Mutating a nanobody against carbon monoxide dehydrogenase

A proline in a helix is the landmark of this site on carbon monoxide dehydrogenase from Chloroflexota, with a glutamate-rich strand nearby. All structures and changes in binding here are computed, not measured.

Target: MILKDSFTVDAPLEDVWAFLQDIPRLSACIPGIEEVEEIEPDVYRGVMKVKVGPLSAKFSGQVKVLERVAPERLVALVEGEDHSSASSAKATFKGVLTREKNGTRLEYETDVSMRGRLAQFGFAVIRGTAKKMTGIFAKNMQEALKS

Starting nanobody: EVQLVESGGGLVQPGGSLRLSCAASGRTSSLFNMAWFRQAPGQEREFVAGIIVGSGRTLYADSVRGRFTNSRDNSKNTLYLQMNSLRAEDTAVYYCAASSRYSLSRLGKLDGYRYWGQGTLVTVSS

Co-folded model of the target and the binder:
Amino acid sequence: MILKDSFTVDAPLEDVWAFLQDIPRLSACIPGIEEVEEIEPDVYRGVMKVKVGPLSAKFSGQVKVLERVAPERLVALVEGEDHSSASSAKATFKGVLTREKNGTRLEYETDVSMRGRLAQFGFAVIRGTAKKMTGIFAKNMQEALKS
Amino acid sequence: EVQLVESGGGLVQPGGSLRLSCAASGRTSSLFNMAWFRQAPGQEREFVAGIIVGSGRTLYADSVRGRFTNSRDNSKNTLYLQMNSLRAEDTAVYYCAASSRYSLSRLGKLDGYRYWGQGTLVTVSS
């Protein structure tokens, strides 16, 4: 399934791009993040709690940056699993920054495949979860950039 | 790899103050957690104060809460420990530690840190 969202941050493109490359700061903005580790350049391992409808999941997984075109575009492969629900997800993430009159627009598209109990949820539930998480991330990033 | 160098230790009277510094160099962009530990002669190394690099969130050992302040200058990759109201029992070698792994639950744990400095001696004596 394809998930898309966008938001605007009140900061210059170059500052937003630099923030997104600062993985410790970026990680602090992600809702539910519990563990992050760089295992090699552009490859990260992490643990994240998320609630999808009635399902509370704890995903363990990896992110691998596949392509980076500074200061505007990034492609990453995301994989994760939650053993308690026998669920897994695999996604190709594509993000783009665009300069705007009053800030920077971040747009993303994620092609997600899911297995197990997670795969039983409809598109509306998954999109609603993704939208909520994007909103929290955007708010946290805006606050971090005001400092 | 990452190198940590502590400084600022010395001799101080009870009730006095010291400020320790820990300069990090090398591959510092992947540091998530940093901390101060200390070791008195004949004792095990113990946690003093920790910080989450990305958020600035801090954790303190009960024995130092209210007296010590842990902070970090991101632009200089330097961790500081302001030690006030020093007591004889604060006498120890103070070690800076850092981790390329974020974990709030491991912030106060020895096995949560891969990189260590050589230490700086703090002596509190009249």
């Amino acid at each position: 399934m394809i998930l898309k969202d966008s938001f605007t941050v009140d900061a210059p493109l170059e500052d937003v791009w630099a923030f997104l490359q600062d993985i410790p700061r970026l990680s602090a903005c992600i809702p539910g993040i519990e563990e992050v580790e760089e295992i090699e350049p552009d490859v990260y391992r992490g643990v994240m709690k998320v609630k999808v409808g009635p399902l509370s999941a704890k995903f363990s997984g990896q992110v691998k940056v596949l392509e980076r075109v500074a200061p505007e575009r990034l492609v990453a492969l995301v994989e994760g699993e939650d053993h308690s629900s026998a669920s897994s997800a695999k996604a190709t993430f594509k993000g783009v920054l665009t300069r705007e009159k009053n800030g920077t627009r971040l747009e993303y598209e994620t092609d997600v495949s899911m297995r197990g109990r997670l795969a039983q949820f409809g598109f509306a539930v998954i999109r609603g979860t993704a939208k909520k998480m994007t909103g929290i991330f955007a708010k946290n990033m805006q606050e971090a950039l005001k400092s | 790899e990452v190198q940590l160098v502590e400084s600022g230790g010395g001799l101080v009277q009870p009730g006095g103050s010291l400020r320790l510094s820990c300069a990090a160099s090398g591959r510092t962009s992947s540091l998530f957690n940093m901390a101060w530990f200390r070791q008195a002669p004949g004792q095990e190394r113990e946690f003093v104060a920790g910080i989450i690099v990305g958020s600035g969130r801090t954790l303190y050992a009960d024995s130092v809460r209210g007296r010590f302040t842990n902070s970090r200058d991101n632009s200089k990759n330097t961790l500081y420990l302001q030690m006030n109201s020093l007591r004889a029992e604060d006498t120890a070698v103070y070690y800076c530690a850092a981790s390329s792994r974020y974990s709030l639950s491991r912030l106060g744990k020895l096995d949560g840190y891969r990189y260590w400095g050589q230490g700086t001696l703090v002596t509190v004596s009249s």

Numbering runs sequentially along each chain rather than by an antibody scheme. Mutations are always in the nanobody, and each variant is built on and compared with the working design, the best so far.

Variant 1. The mutations are S to I at position 29 (CDR1) and G to A at position 54 (CDR2). The starting design has no reliable pose, so its residues have no assignable contacts. Predicted affinity is lower. The added hydrophobic bulk leaves the pose unresolved.

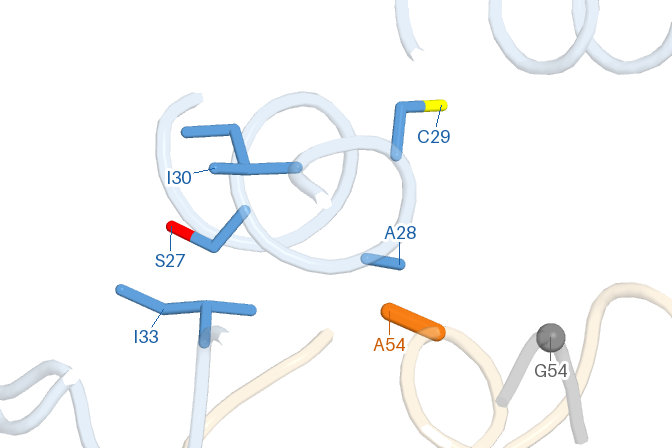
G to A at position 54 near target S27, A28 and I33, with the old binder laid onto the new pose (old side chain gray, new orange, target residues blue). Each close-up shows one of several predicted models, with close polar atoms joined by dashes; only those that persist from model to model count as bonds in the text.

Variant 2. This combines F to Q at position 32 (CDR1), G to L at position 54 and S to R at position 100 (CDR3), again without known contacts. It ranks worse. Placement stays uncertain, so no interaction explains the drop.

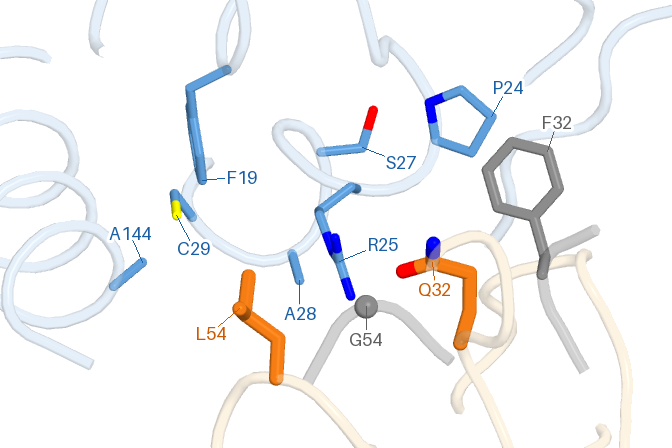
F to Q at position 32 and G to L at position 54, with target P24, R25, S27 and A28.

Variant 3. CDR2 takes G to Y at position 54 and S to G at position 55, while CDR3 takes R to H at position 114. None has an established partner. The result is a poorer predicted binder, still without a trustworthy pose.

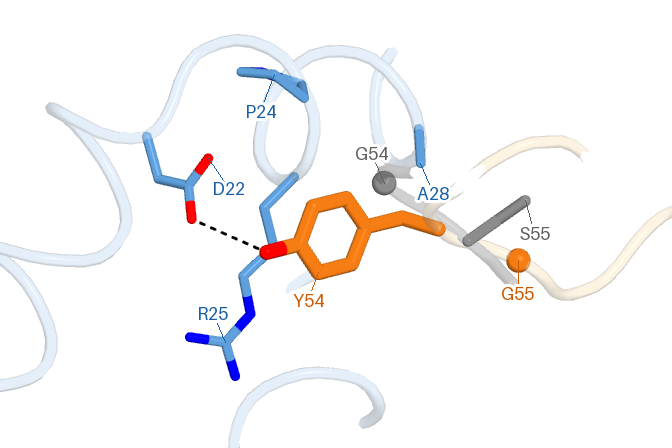
G to Y at position 54 and S to G at position 55, with target D22, P24, R25 and A28.

Variant 4. S to W at position 29 adds an aromatic ring, and Y to K at position 102 (CDR3) trades one for a positive charge. The original contacts are unknown. This pair ranks lower, and the model remains too uncertain to say why.

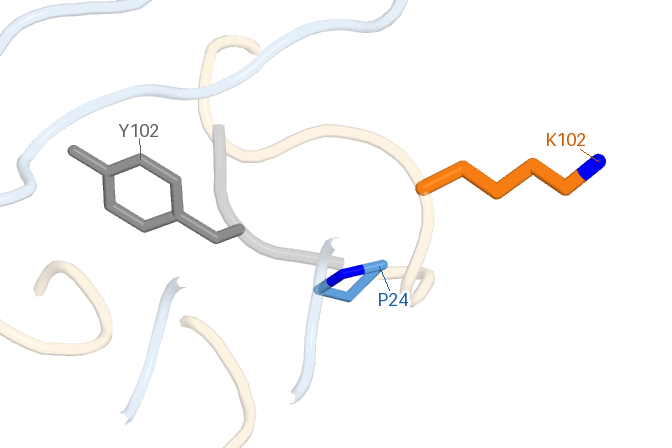
Y to K at position 102 near target P24, with the old binder laid onto the new pose.

Variant 5. The mutations are S to A at position 29, F to Y at position 32 and S to G at position 100, all at residues with undefined contacts. Together they lower predicted affinity. No dependable pose emerges, and their individual effects cannot be separated.

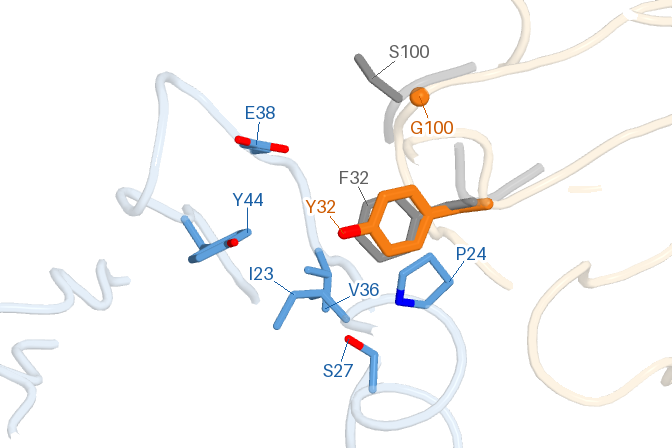
F to Y at position 32 and S to G at position 100, with target I23, P24, V36 and Y44.

Variant 6. Two serines without assigned contacts grow larger: S to L at position 55 and S to H at position 103 (CDR3). The variant ranks worse. Its orientation is also unsettled, and the starting sequence remains the working design.

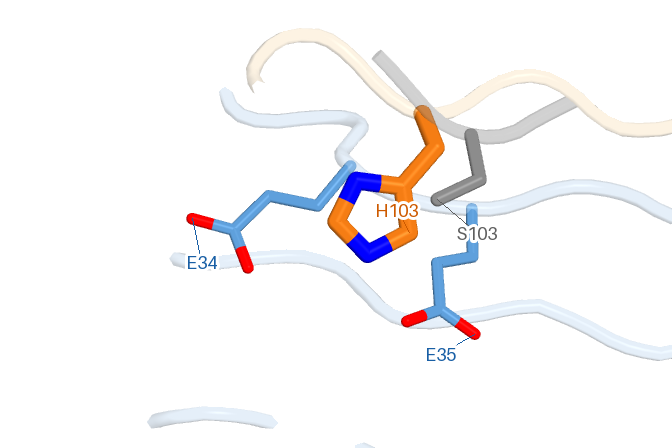
S to H at position 103 beside target E34 and E35.

Variant 7. S to G at position 29 accompanies Y to L at position 102 and L to V at position 104 (CDR3), none with known contacts. Predicted affinity is higher, and this becomes the working design. A credible pose appears, with G29 grazing target P24. L102 lies against target E34, E35 and V36 and makes a backbone hydrogen bond to V36. V104 rests on target E34, also with a hydrogen bond between backbones. This suggests CDR3 pairs with the target's strand, an arrangement that valine's strand preference could help, although no mutation is tested alone.

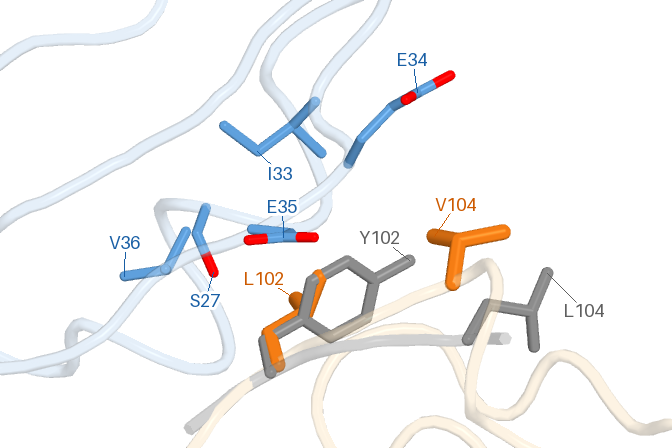
Y to L at position 102 and L to V at position 104, with target I33, E34, E35 and V36.

Variant 8. The mutations are R to S at position 101 (CDR3) and S to P at position 103. R101 lies against target E37 and forms a salt bridge with it, while S103 brushes target E34 and E35. The pair is predicted to destabilize the complex greatly. The pose becomes unreliable. Serine cannot replace the charge pair, and proline may distort the backbone between the two hydrogen-bonded residues.

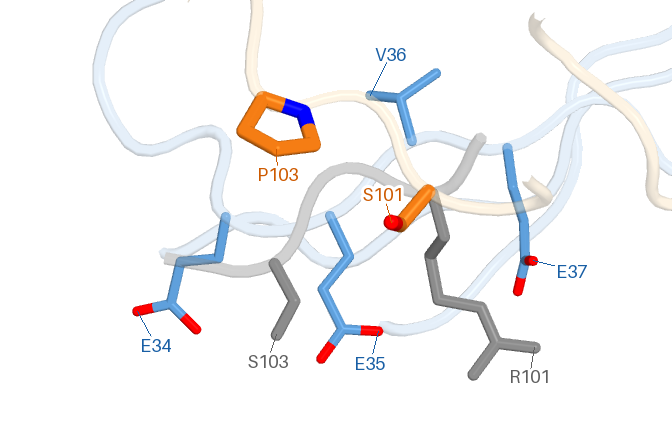
R to S at position 101 and S to P at position 103, with target E34 through E37.

Variant 9. Here F to M at position 32 joins G to D at position 54. F32 sits on the hydrophobic patch of target I23, P24 and V36, and G54 lightly contacts target P24, R25 and A28. The variant ranks far lower and has no dependable pose. Flexible methionine may cover the patch less well than a ring, or aspartate may crowd the helix.

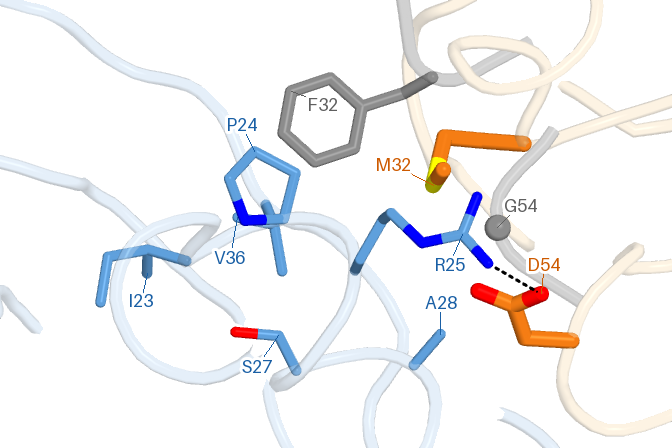
F to M at position 32 and G to D at position 54, with target I23, P24, R25, A28 and V36.

Variant 10. F to M at position 32 now comes with R to N at position 101, replacing the ring on the patch and the partner of target E37. Predicted affinity is lower. The pose is again uncertain, and either loss could be responsible.

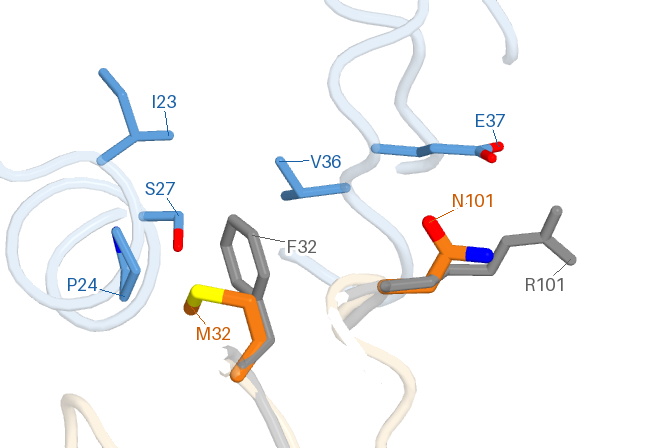
F to M at position 32 and R to N at position 101, laid onto the earlier design's pose, with target I23, P24, V36 and E37.

Variant 11. The mutations are F to Y at position 32, on the hydrophobic patch, and S to N at position 55, where serine only skims target A28. This is a much better predicted binder and becomes the working design. Y32 keeps all three patch partners and N55 settles against target A28, though L102 loses its packing on target E34. Fuller contact with the helix may help, but the credit cannot be divided. Tyrosine also appears in variant 5, so its value may depend on the surrounding sequence.

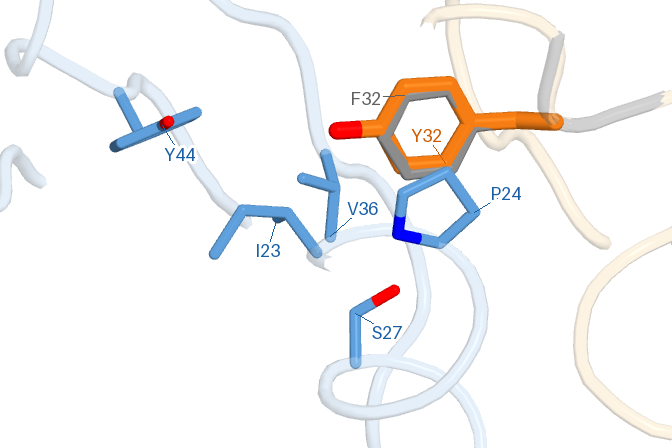
F to Y at position 32, with target I23, P24, S27, V36 and Y44.

Variant 12. N to Q at position 33 (CDR1) and R to S at position 114 replace residues that make no consistent target contact. The variant ranks far higher, so both mutations carry forward. Neither new residue engages the target steadily either. The contacts do not explain the gain, though an effect on loop shape is possible.

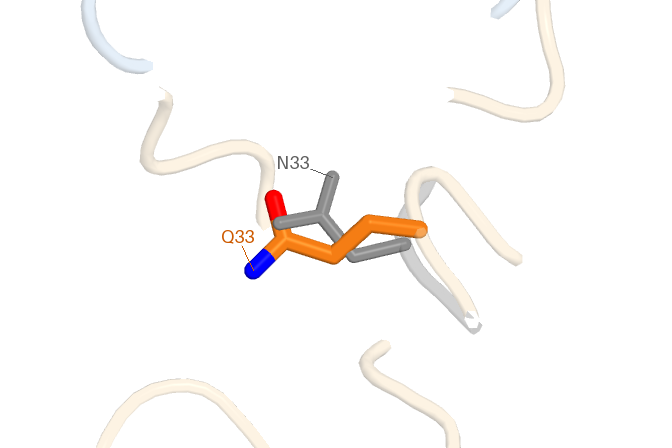
N to Q at position 33, with no target residue close enough to draw.

Variant 13. CDR1 gains two positive charges through G to K at position 29 and L to R at position 31. Both old residues just graze target P24. Predicted affinity is lower. The new ones still only graze it, so these long, charged side chains appear to find no useful partner.

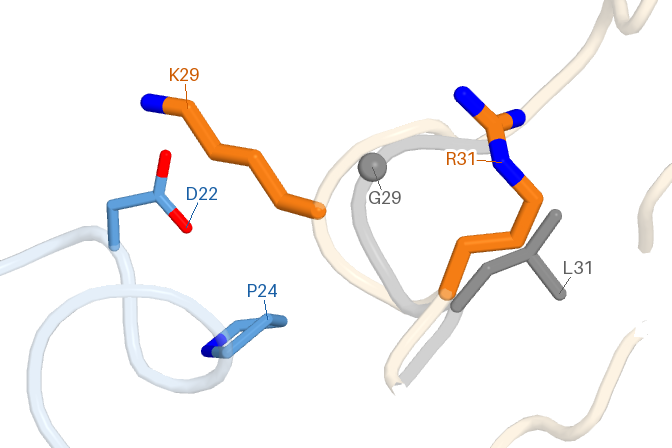
G to K at position 29 and L to R at position 31, with target D22 and P24.

Variant 14. The mutations are G to F at position 29, at the fringe of target P24, and Y to L at position 32, on the patch. The variant ranks far worse and can no longer be placed reliably. Leucine may be a poor substitute for a flat ring, or phenylalanine may disturb a loop that suits glycine.

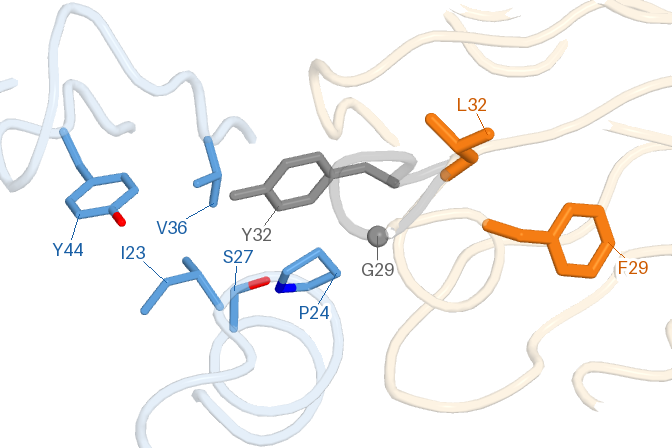
G to F at position 29 and Y to L at position 32, laid onto the earlier design's pose, with target I23, P24, V36 and Y44.

Variant 15. This combines L to H at position 31, Y to N at position 32 and R to T at position 101. The old residues respectively brush target P24, cover the patch and pair with target E37. Predicted affinity is much lower. The pose shifts: H31 has no steady contact, N32 retains only target P24, and T101 merely skims target V36 and E37. L102 leaves target I33 and V36 for A28, while S103 and S105 gain hydrogen bonds to target E35. Those bonds apparently cannot offset the lost packing and salt bridge.

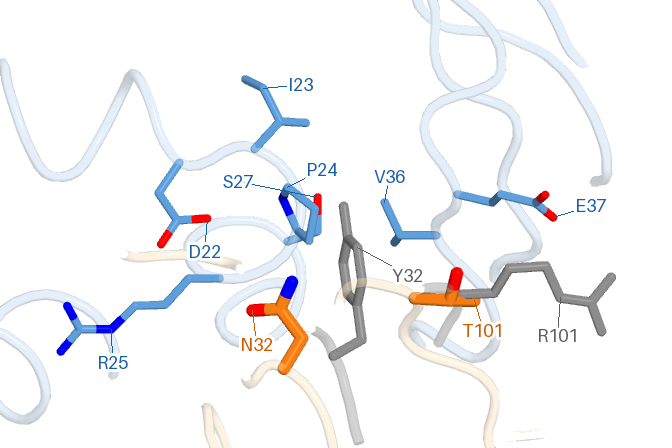
Y to N at position 32 and R to T at position 101, with target I23, P24, V36 and E37.

Variant 16. The mutations are G to L at position 29, Y to F at position 32 and N to F at position 55. The old residues graze target P24, cover the patch and rest on target A28, respectively. This is a far poorer predicted binder. Each replacement keeps the same partners, so contacts do not explain the loss. The missing hydroxyl or the extra bulk at positions 29 and 55 could matter.

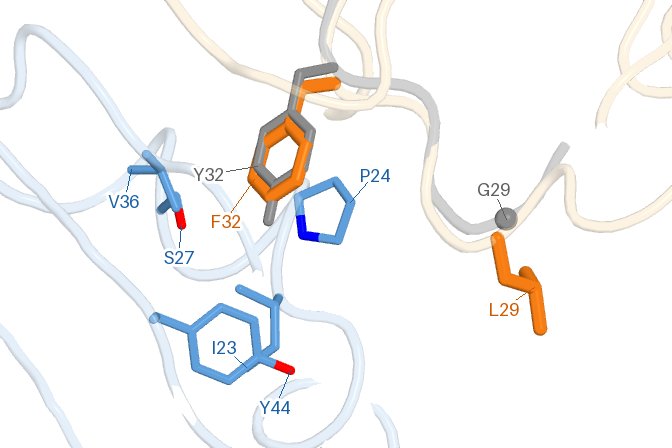
G to L at position 29 and Y to F at position 32, with target I23, P24, V36 and Y44.

The best design overall is variant 12, which ranks far above the start and has a confidently modelled interface. It carries G29, Y32, Q33, N55, L102, V104 and S114.

Final nanobody: EVQLVESGGGLVQPGGSLRLSCAASGRTGSLYQMAWFRQAPGQEREFVAGIIVGNGRTLYADSVRGRFTNSRDNSKNTLYLQMNSLRAEDTAVYYCAASSRLSVSRLGKLDGYSYWGQGTLVTVSS

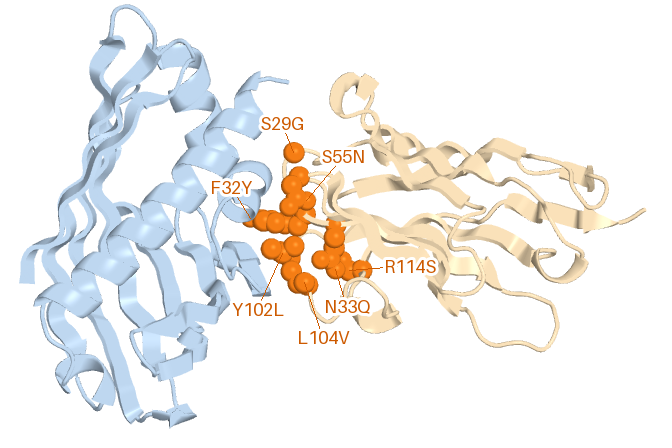
The final complex, with the target pale blue, the nanobody pale orange and side chains that differ from the start as orange spheres.

The predictions favor a binder that covers the hydrophobic patch and pairs with the acidic strand. They prefer an aromatic ring at nanobody position 32, with tyrosine in the best design, over target I23, P24 and V36, and a modest polar residue, N55, against target A28. In CDR3, aliphatic L102 packs on target I33 and V36, and L102 and V104 make backbone hydrogen bonds to target V36 and E34, respectively. Positive side chains complement the glutamates: R101 pairs with target E37, and R106, never mutated, with target E35. Q33 and S114 are worth keeping together despite their unexplained benefit.

The predictions disfavor variants that remove the ring at 32 or the arginine at 101, enlarge G29 or G54, or put proline at 103. Each of these mutations comes with others, so they are cautions rather than isolated effects.